# Mutating a minibinder against P2 phage tail completion protein R

The binder covered a face of β-strands on P2 phage tail completion protein R (GpR), from Gammaproteobacteria. This surface was rich in aspartate and glutamate, with valines, threonines and other uncharged residues among them. All structures and effects on binding described here were computed rather than measured, and may be mistaken.

Target sequence: MSKLQCLTQFLKANLPERVWKTEFTSEMDEIQFIPAQKEVGLDQYQMLIQKFEAVIAWGRFPYRELDPRYIPLLINAWLAEQDNVLGESNLEQEPPSMTVDVDGETAVVVVTLSLAEPIVMKEDTLGIIPFEGKKWSIVDPQIGFAEHADIYRDVKDDN

Starting binder sequence: METVRVRVILVEPGKIEIYRQRVPATTPLRKAFEEFLKSSGIPLDEDQYKLSPSLLDKSKSKYKPTIIIIARLR

Modelled complex:
């Protein structure tokens, strides 16, 4: 599960249901793979950092019923609980920015922020990555123990 | 030639989409939207979309300005 999917689930869990009855999308933009090699234990090796710009948008945000500043507040609360991948790697980290374009009773809200996550490989004799005389396979990002089976679906899953 | 990133936020009932392109920094916003419509295959009928010109919220002051065009189906 990508960091963008995790952030989206966090927003869905903490914003009122009426926010999600409007058009919504989130996308990764300007994806970069930055060399960042280090041993991480358990026959695992970090090879890259994936850095991207997250773009999150609502088509008809109910700004008169909920202050849109709750969005950057929730994002920053979530970021404070994450590993500081960008800071630890001396990569540029732009704070979340938000555009609110009002049209009558609702607004288009667009949020952008920088996100990064490590890409780790594990030693695997059946792996396809040859490195330092061994074979390796990719490790998917781990889901923390505090996560539960998500019974809420991302709106985009119907596509 | 210096370019700028343009994000088009296309809003229709039940649908919101994000499109990206780079245009010369001097490109007028209406022209950038017309070029988006051509490249996306959407029929050019400028009267069907309300564009918001309030859009120049630069995420970086001196590095990589991003122009956001919000286009609402009328």
């Amino acid at each position: 599960m990508s960091k963008l999917q995790c952030l989206t689930q966090f927003l869905k869990a903490n914003l009122p249901e009426r926010v999600w009855k409007t058009e919504f999308t989130s996308e990764m933009d300007e994806i970069q793979f930055i060399p960042a090699q280090k041993e991480v234990g358990l026959d695992q090796y970090q090879m890259l950092i994936q850095k991207f710009e997250a773009v999150i948008a609502w088509g008809r945000f109910p700004y008169r019923e909920l202050d849109p500043r709750y969005i950057p507040l929730l994002i920053n609360a979530w970021l404070a609980e994450q590993d500081n991948v960008l800071g630890e790697s001396n990569l540029e980290q732009e704070p979340p920015s938000m555009t609110v374009d009002v049209d009558g009773e609702t607004a288009v809200v667009v949020v952008t922020l920088s996100l990064a996550e490590p890409i780790v490989m594990k030693e695997d004799t059946l792996g396809i990555i040859p490195f330092e005389g061994k074979k390796w396979s990719i490790v998917d990002p781990q889901i923390g123990f505090a996560e539960h089976a998500d019974i809420y679906r991302d709106v985009k899953d119907d596509n | 030639m210096e370019t700028v990133r343009v994000r088009v936020i296309l809003v229709e009932p039940g649908k919101i989409e994000i499109y990206r392109q780079r245009v010369p920094a001097t490109t007028p916003l209406r022209k950038a939207f017309e070029e988006f419509l051509k490249s996306s295959g959407i029929p050019l009928d400028e009267d069907q979309y309300k564009l918001s010109p309030s859009l120049l919220d630069k995420s970086k002051s001196k590095y990589k300005p991003t122009i956001i065009i919000i286009a609402r189906l009328r």

At the start, binder R5, R7 and R20, on strands 1 and 2, formed salt bridges within an acidic cluster made up of target E27, D29, E30 and E53. Binder K50, S52 and R72, on strands 3 and 4, met another acidic patch at target D101 and D103. Binder I9, I16, I18 and I70 supplied nonpolar packing, and the backbone of binder G14 hydrogen-bonded to target E23.

Each round introduced mutations into the best binder so far, called the template.

## Round 1: K58R and I68Q

Together, K58R and I68Q were predicted to boost binding. In a binder loop, K58 had no lasting partner, whereas arginine formed a salt bridge with target E53 and lay against target E94. On strand 4, I68 had only grazed target T99; glutamine, with its polar amide, hydrogen-bonded to that threonine and packed against target V110.

Elsewhere, binder V11 gained contact with target V108, and binder K50 lost its salt bridge to target D103. Either mutation could have produced the improvement, and both entered the template.

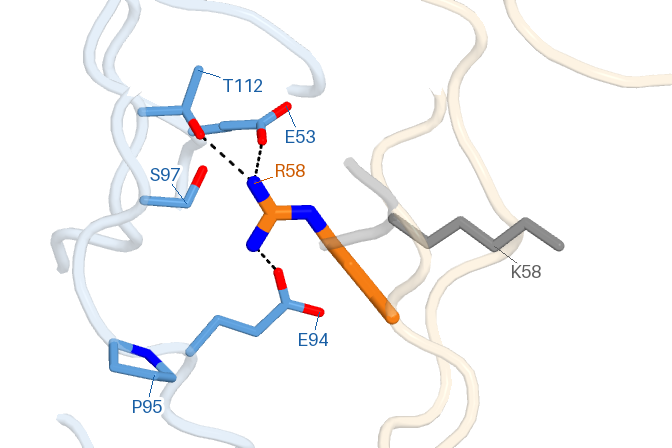
K58R, with the old side chain in gray, the new one in orange, and target E53, E94, P95, S97 and T112 in blue. Here and below, any dashes link polar atoms that lie close in one sampled model; the description keeps to bonds found in a majority of the models.

## Round 2: R5K and E12R

The strand 1 mutations R5K and E12R left predicted affinity about the same. Lysine kept the positive charge at binder position 5 and reproduced the arginine's salt bridges to target D29, E30 and E53. Binder position 12 only brushed target E23, whichever charge it carried. The template was unchanged.

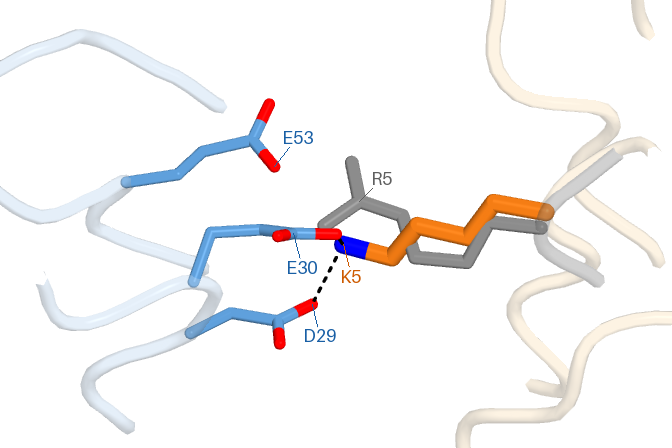
R5K beside target D29, E30 and E53.

## Round 3: R20S

With R20S alone, predicted affinity rose. The arginine on binder strand 2 had formed salt bridges with target E27 and D29, while the much shorter serine simply hydrogen-bonded to D29. Binder R7 also lost its salt bridge to target E53.

These contacts did not readily explain the gain. One possibility is that a long, charged side chain was costly to hold in place near binder R5 and R7, and that a small hydroxyl group satisfied target D29 more cheaply. S20 was carried forward.

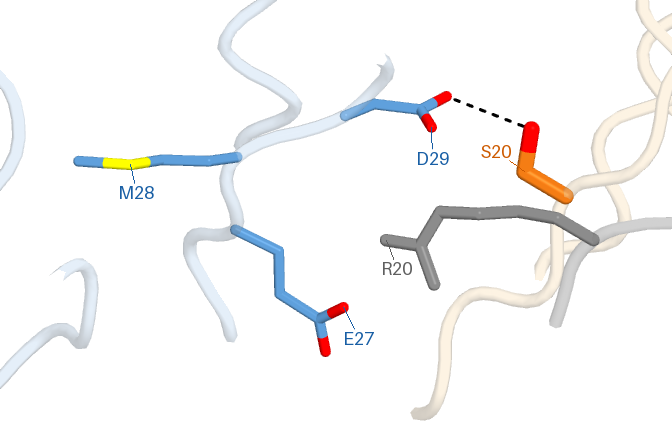
R20S with target E27, M28 and D29.

## Round 4: E12R and S20R

The design carrying E12R and S20R ranked worse. Arginine at binder position 20 recovered its salt bridges to target E27 and D29, and binder R5 and R7 both paired with target E53. However, binder R22 lost its salt bridge to target E30. Binder position 12 stayed at the fringe of target E23.

Read alongside round 3, this pointed to the return of R20 as the likelier cause, and suggested that extra charge pairs need not help even on an acidic surface. The template kept S20.

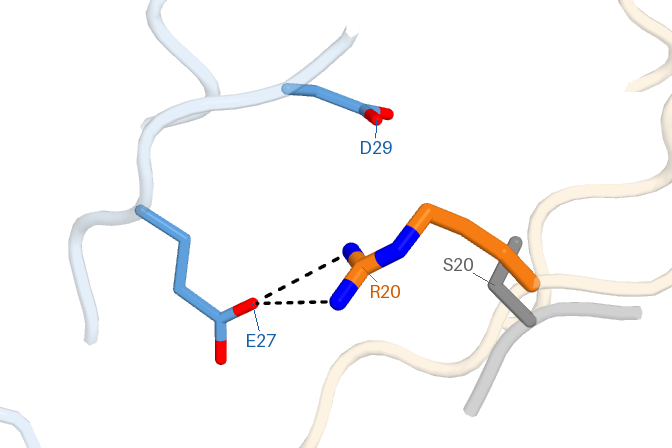
S20R facing target E27 and D29.

## Round 5: R7W and R72H

R7W and R72H were predicted to diminish binding sharply. On binder strand 1, tryptophan lay against target D29, E53 and V55 but could not replace the arginine's salt bridge to D29. On strand 4, R72 had formed salt bridges with target D101 and D103 and hydrogen-bonded to the D101 backbone. The shorter, mostly neutral histidine managed only a hydrogen bond to D101.

Removing positive charge from both acidic patches plausibly caused the drop, though the share due to each mutation was unknown. Both were discarded.

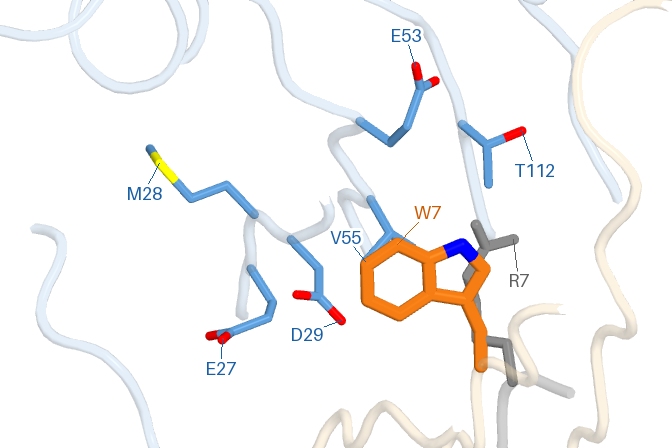
R7W among target E27, M28, D29, E53, V55 and T112.

## Round 6: R5K and Y63H

Pairing R5K with Y63H made no clear difference to the ranking. In this template, binder R5 formed salt bridges with target D29, E30 and E94; lysine exchanged E94 for E53 and also rested against E30. Binder R7 and R58 gained salt bridges to target E53 too. Neither tyrosine nor histidine at binder loop position 63 held on to the target. The template stood.

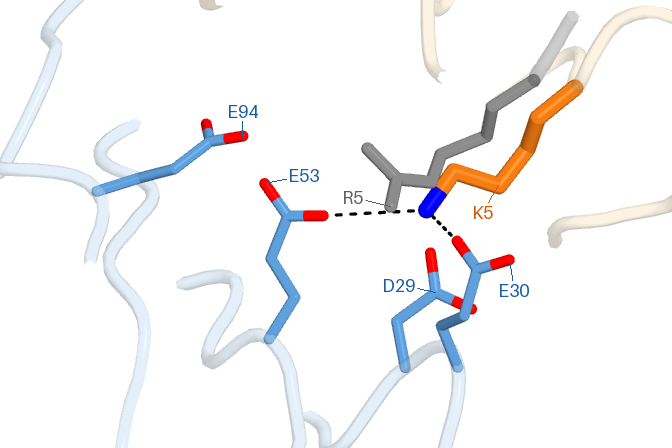
R5K near target D29, E30, E53 and E94.

## Round 7: I16M

Predicted affinity held steady with I16M. The isoleucine on binder strand 2 had packed against target E23, F24, T25, A57 and W58. Methionine let go of E23 and F24 but kept the rest, suggesting that another nonpolar side chain could serve if it still covered T25, A57 and W58. The template retained I16.

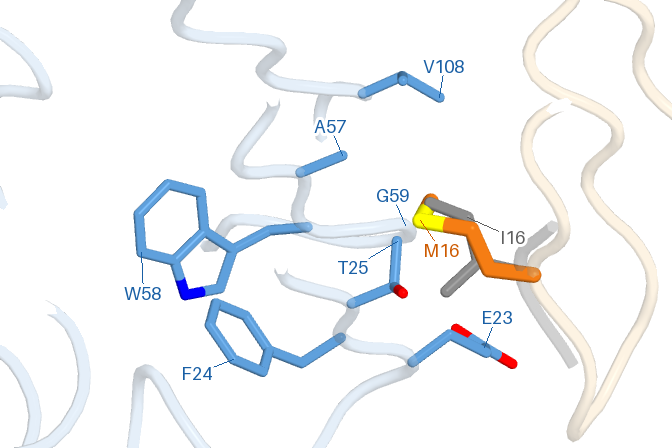
I16M against the target patch that includes E23, F24, T25, A57 and W58.

## Round 8: E12K and K60L

A variant with E12K and K60L ranked level with the template. Reversing the charge at binder position 12 still left only a glancing contact with target E23. In the binder loop, neither lysine nor leucine at position 60 engaged the target consistently. Neither mutation was kept.

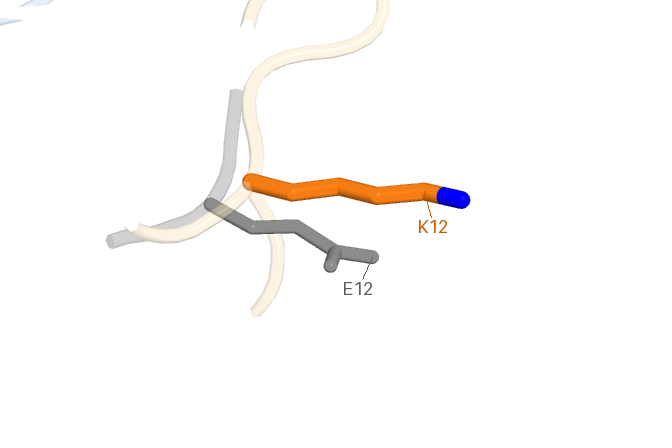
E12K, with no target residue near enough to be drawn.

## Round 9: K15Y

K15Y had little effect on predicted binding. Although next to the well-packed I16 on binder strand 2, position 15 only skimmed target E23 as either lysine or tyrosine. Neighboring side chains on a strand usually point in opposite directions, which may explain why the ring added no packing. K15 stayed.

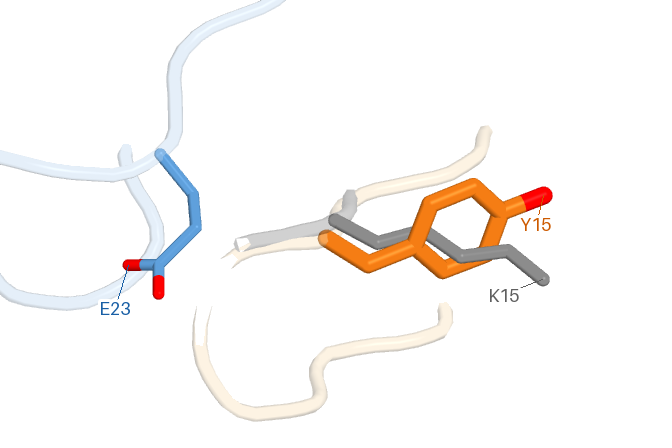
K15Y alongside target E23.

## Round 10: K60V

The ranking was essentially unchanged by K60V. Like lysine and leucine before it, valine found no stable target partner from this binder loop position, so its nonpolar character apparently added nothing to the interface. It was not adopted.

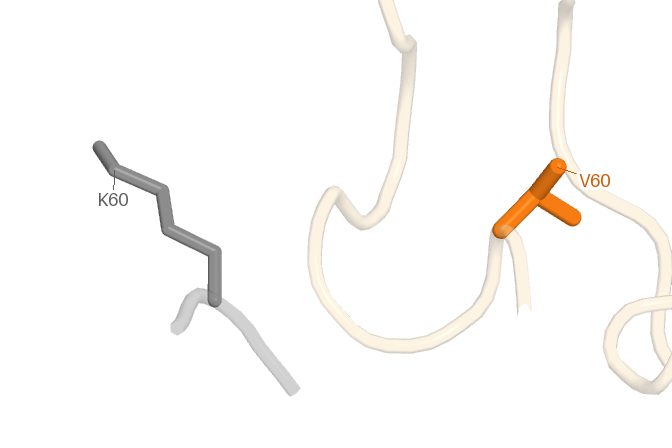
K60V, with no target residue within drawing range.

## Round 11: S52E

S52E was predicted neither to boost nor to diminish binding. The serine on binder strand 3 had hydrogen-bonded to target D101. Glutamate packed against that aspartate instead, bringing like charges close, while binder R22 gained packing against target E30.

The contacts did not show why this was tolerated, though binder R72, which also met target D101, may have offset the repulsion. The template kept S52.

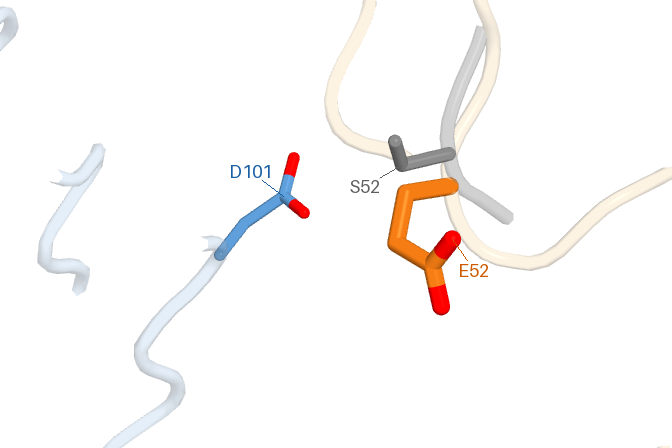
S52E next to target D101.

## Round 12: R5K and E12R

Applied to the current template, R5K and E12R raised predicted affinity. Lysine at binder position 5 kept the salt bridges to target D29 and E30, switched from target E94 to E53, and packed against E30. Binder R7 also paired with target E53, and binder R72 settled against target D101. Binder R12 hardly reached target E23.

The same pair had been neutral in round 2, before R20S, so its effect appeared to depend on the surrounding sequence. Lysine could not take sole credit, since it had made the same contacts in round 6 without a gain. E12R may have contributed by making the binder more positive overall. Both mutations joined the template.

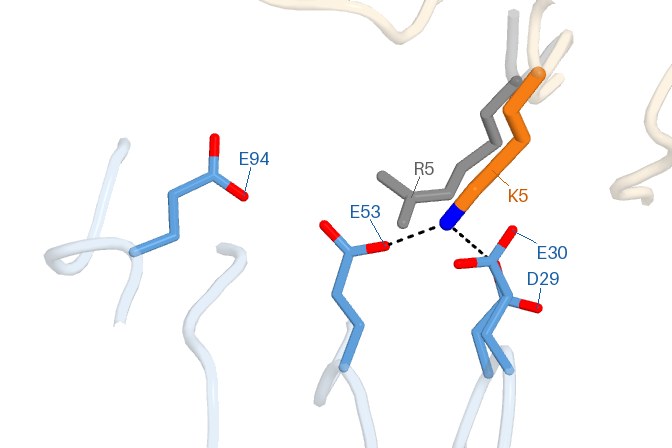
R5K shown with target D29, E30, E53 and E94.

## Round 13: K5R and K64S

With K5R and K64S, the design ranked about the same. Arginine at binder position 5 again paired with target E94 in place of E53, keeping D29 and E30. Binder loop position 64 had no persistent target contact before or after. Binder R7 lost its salt bridge to target E53, and binder R72 lost its packing and backbone hydrogen bond with target D101, at no evident net cost. The template was left alone.

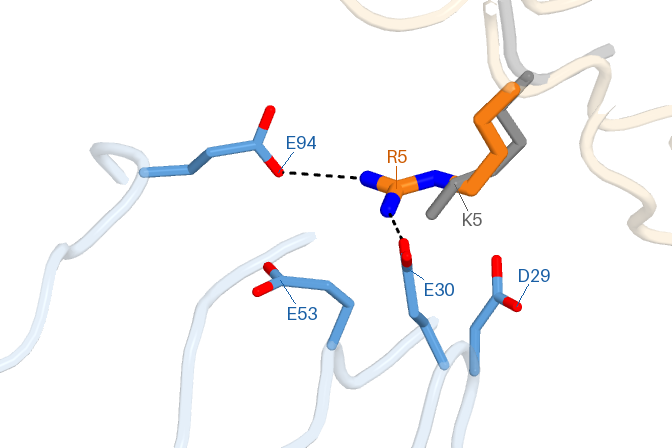
K5R opposite target D29, E30, E53 and E94.

## Round 14: I16Y and R22N

After the strand 2 mutations I16Y and R22N, predicted affinity fell steeply. Tyrosine still packed against target E23, F24 and T25 but no longer against A57 and W58. Asparagine lost the salt bridge that binder R22 had made with target E30.

The binder also shifted on the target. Its G14 backbone lost the hydrogen bond to target E23, and its K5 parted from target E53. New contacts from binder loop residues R58, S61 and Y63 did not compensate. A ring too bulky for the site, the lost charge pair, or both could have been responsible. Both mutations were dropped.

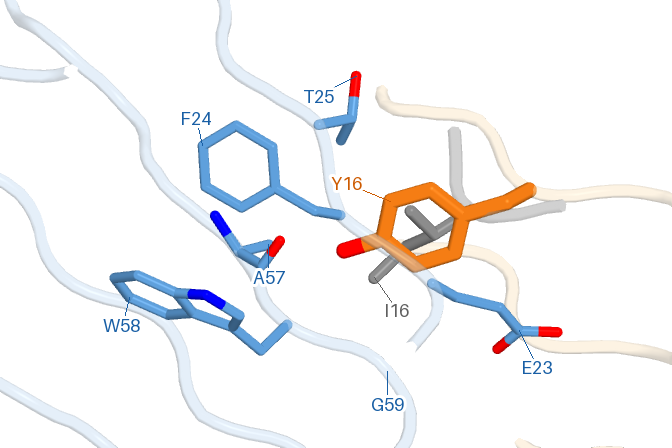
I16Y with target E23, F24, T25, A57, W58 and G59.

## Round 15: K5R and K62P

K5R combined with K62P left predicted binding much as it was. Arginine at binder position 5 held target D29 and E30 but not E53, and binder R7 lost its salt bridge to E53 as well. Binder loop position 62 had no regular target partner as lysine or proline. As in round 13, either basic residue seemed acceptable at position 5. The template did not change.

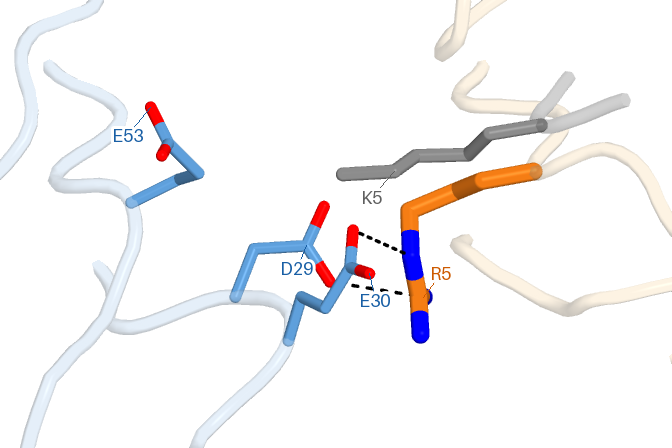
K5R close to target D29, E30 and E53.

## Round 16: K5N and I16Q

The combination of K5N and I16Q ranked worse. Neutral asparagine at binder position 5 offered hydrogen bonds to target D29 and E30 in place of salt bridges, and did not reach target E53. Glutamine at binder position 16 hydrogen-bonded to target T25 and the backbone of target A57 and G59, but gave up packing against F24, T25 and W58. Binder strand 4 also lost contacts with target T99 and D101.

The new hydrogen bonds apparently did not repay the lost charge and nonpolar packing, although the two effects could not be separated. Neither mutation was kept.

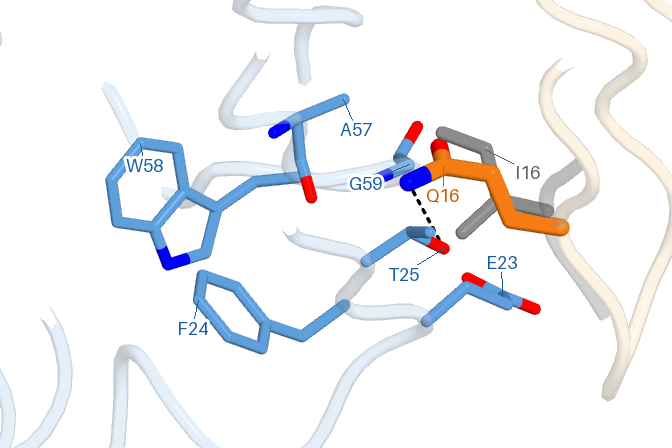
I16Q amid target E23, F24, T25, A57, W58 and G59.

## The final design

The best design was the template from round 12, carrying R5K, E12R, R20S, K58R and I68Q. It ranked far better than the starting binder, and its interface was predicted with confidence.

Final binder sequence: METVKVRVILVRPGKIEIYSQRVPATTPLRKAFEEFLKSSGIPLDEDQYKLSPSLLDRSKSKYKPTIQIIARLR

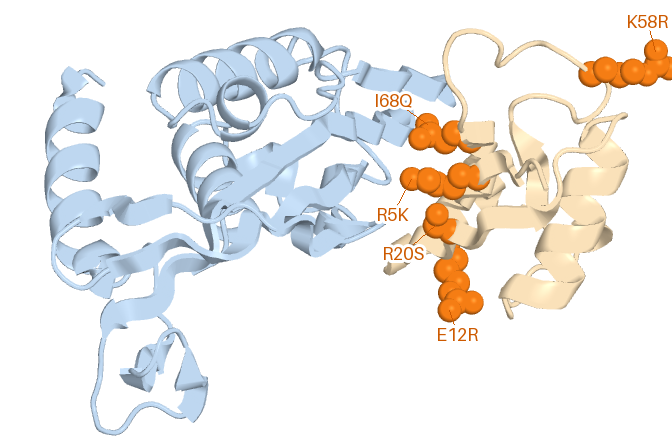
The final complex, with the target in pale blue, the binder in pale orange, and side chains that differ from the start as orange spheres.

## What GpR wants from a binder

The predictions favored positive side chains aimed at both acidic patches. Lysine or arginine at binder position 5, with arginines at 7 and 22, served the cluster of target D29, E30 and E53, while binder R72 held target D101 and D103. Placement mattered: at binder position 20, a small serine hydrogen-bonding to target D29 was preferred to another arginine.

The favored designs also covered the target's uncharged residues with aliphatic side chains. Isoleucine or methionine suited binder position 16, against target T25, A57 and W58. Binder I9, V11, I18 and I70, which were never varied, together covered target V55, V108 and V110. Hydrogen bonds from binder Q68 to target T99 and from the binder G14 backbone to target E23 added polar contacts.

Judging from paired mutations, the changes to avoid were removing the positive charge at binder positions 5, 7, 22 or 72, and placing tyrosine or glutamine at 16. The substitutions tried at binder position 15 and loop positions 60 and 62–64, where the template had little or no target contact, offered no predicted gain.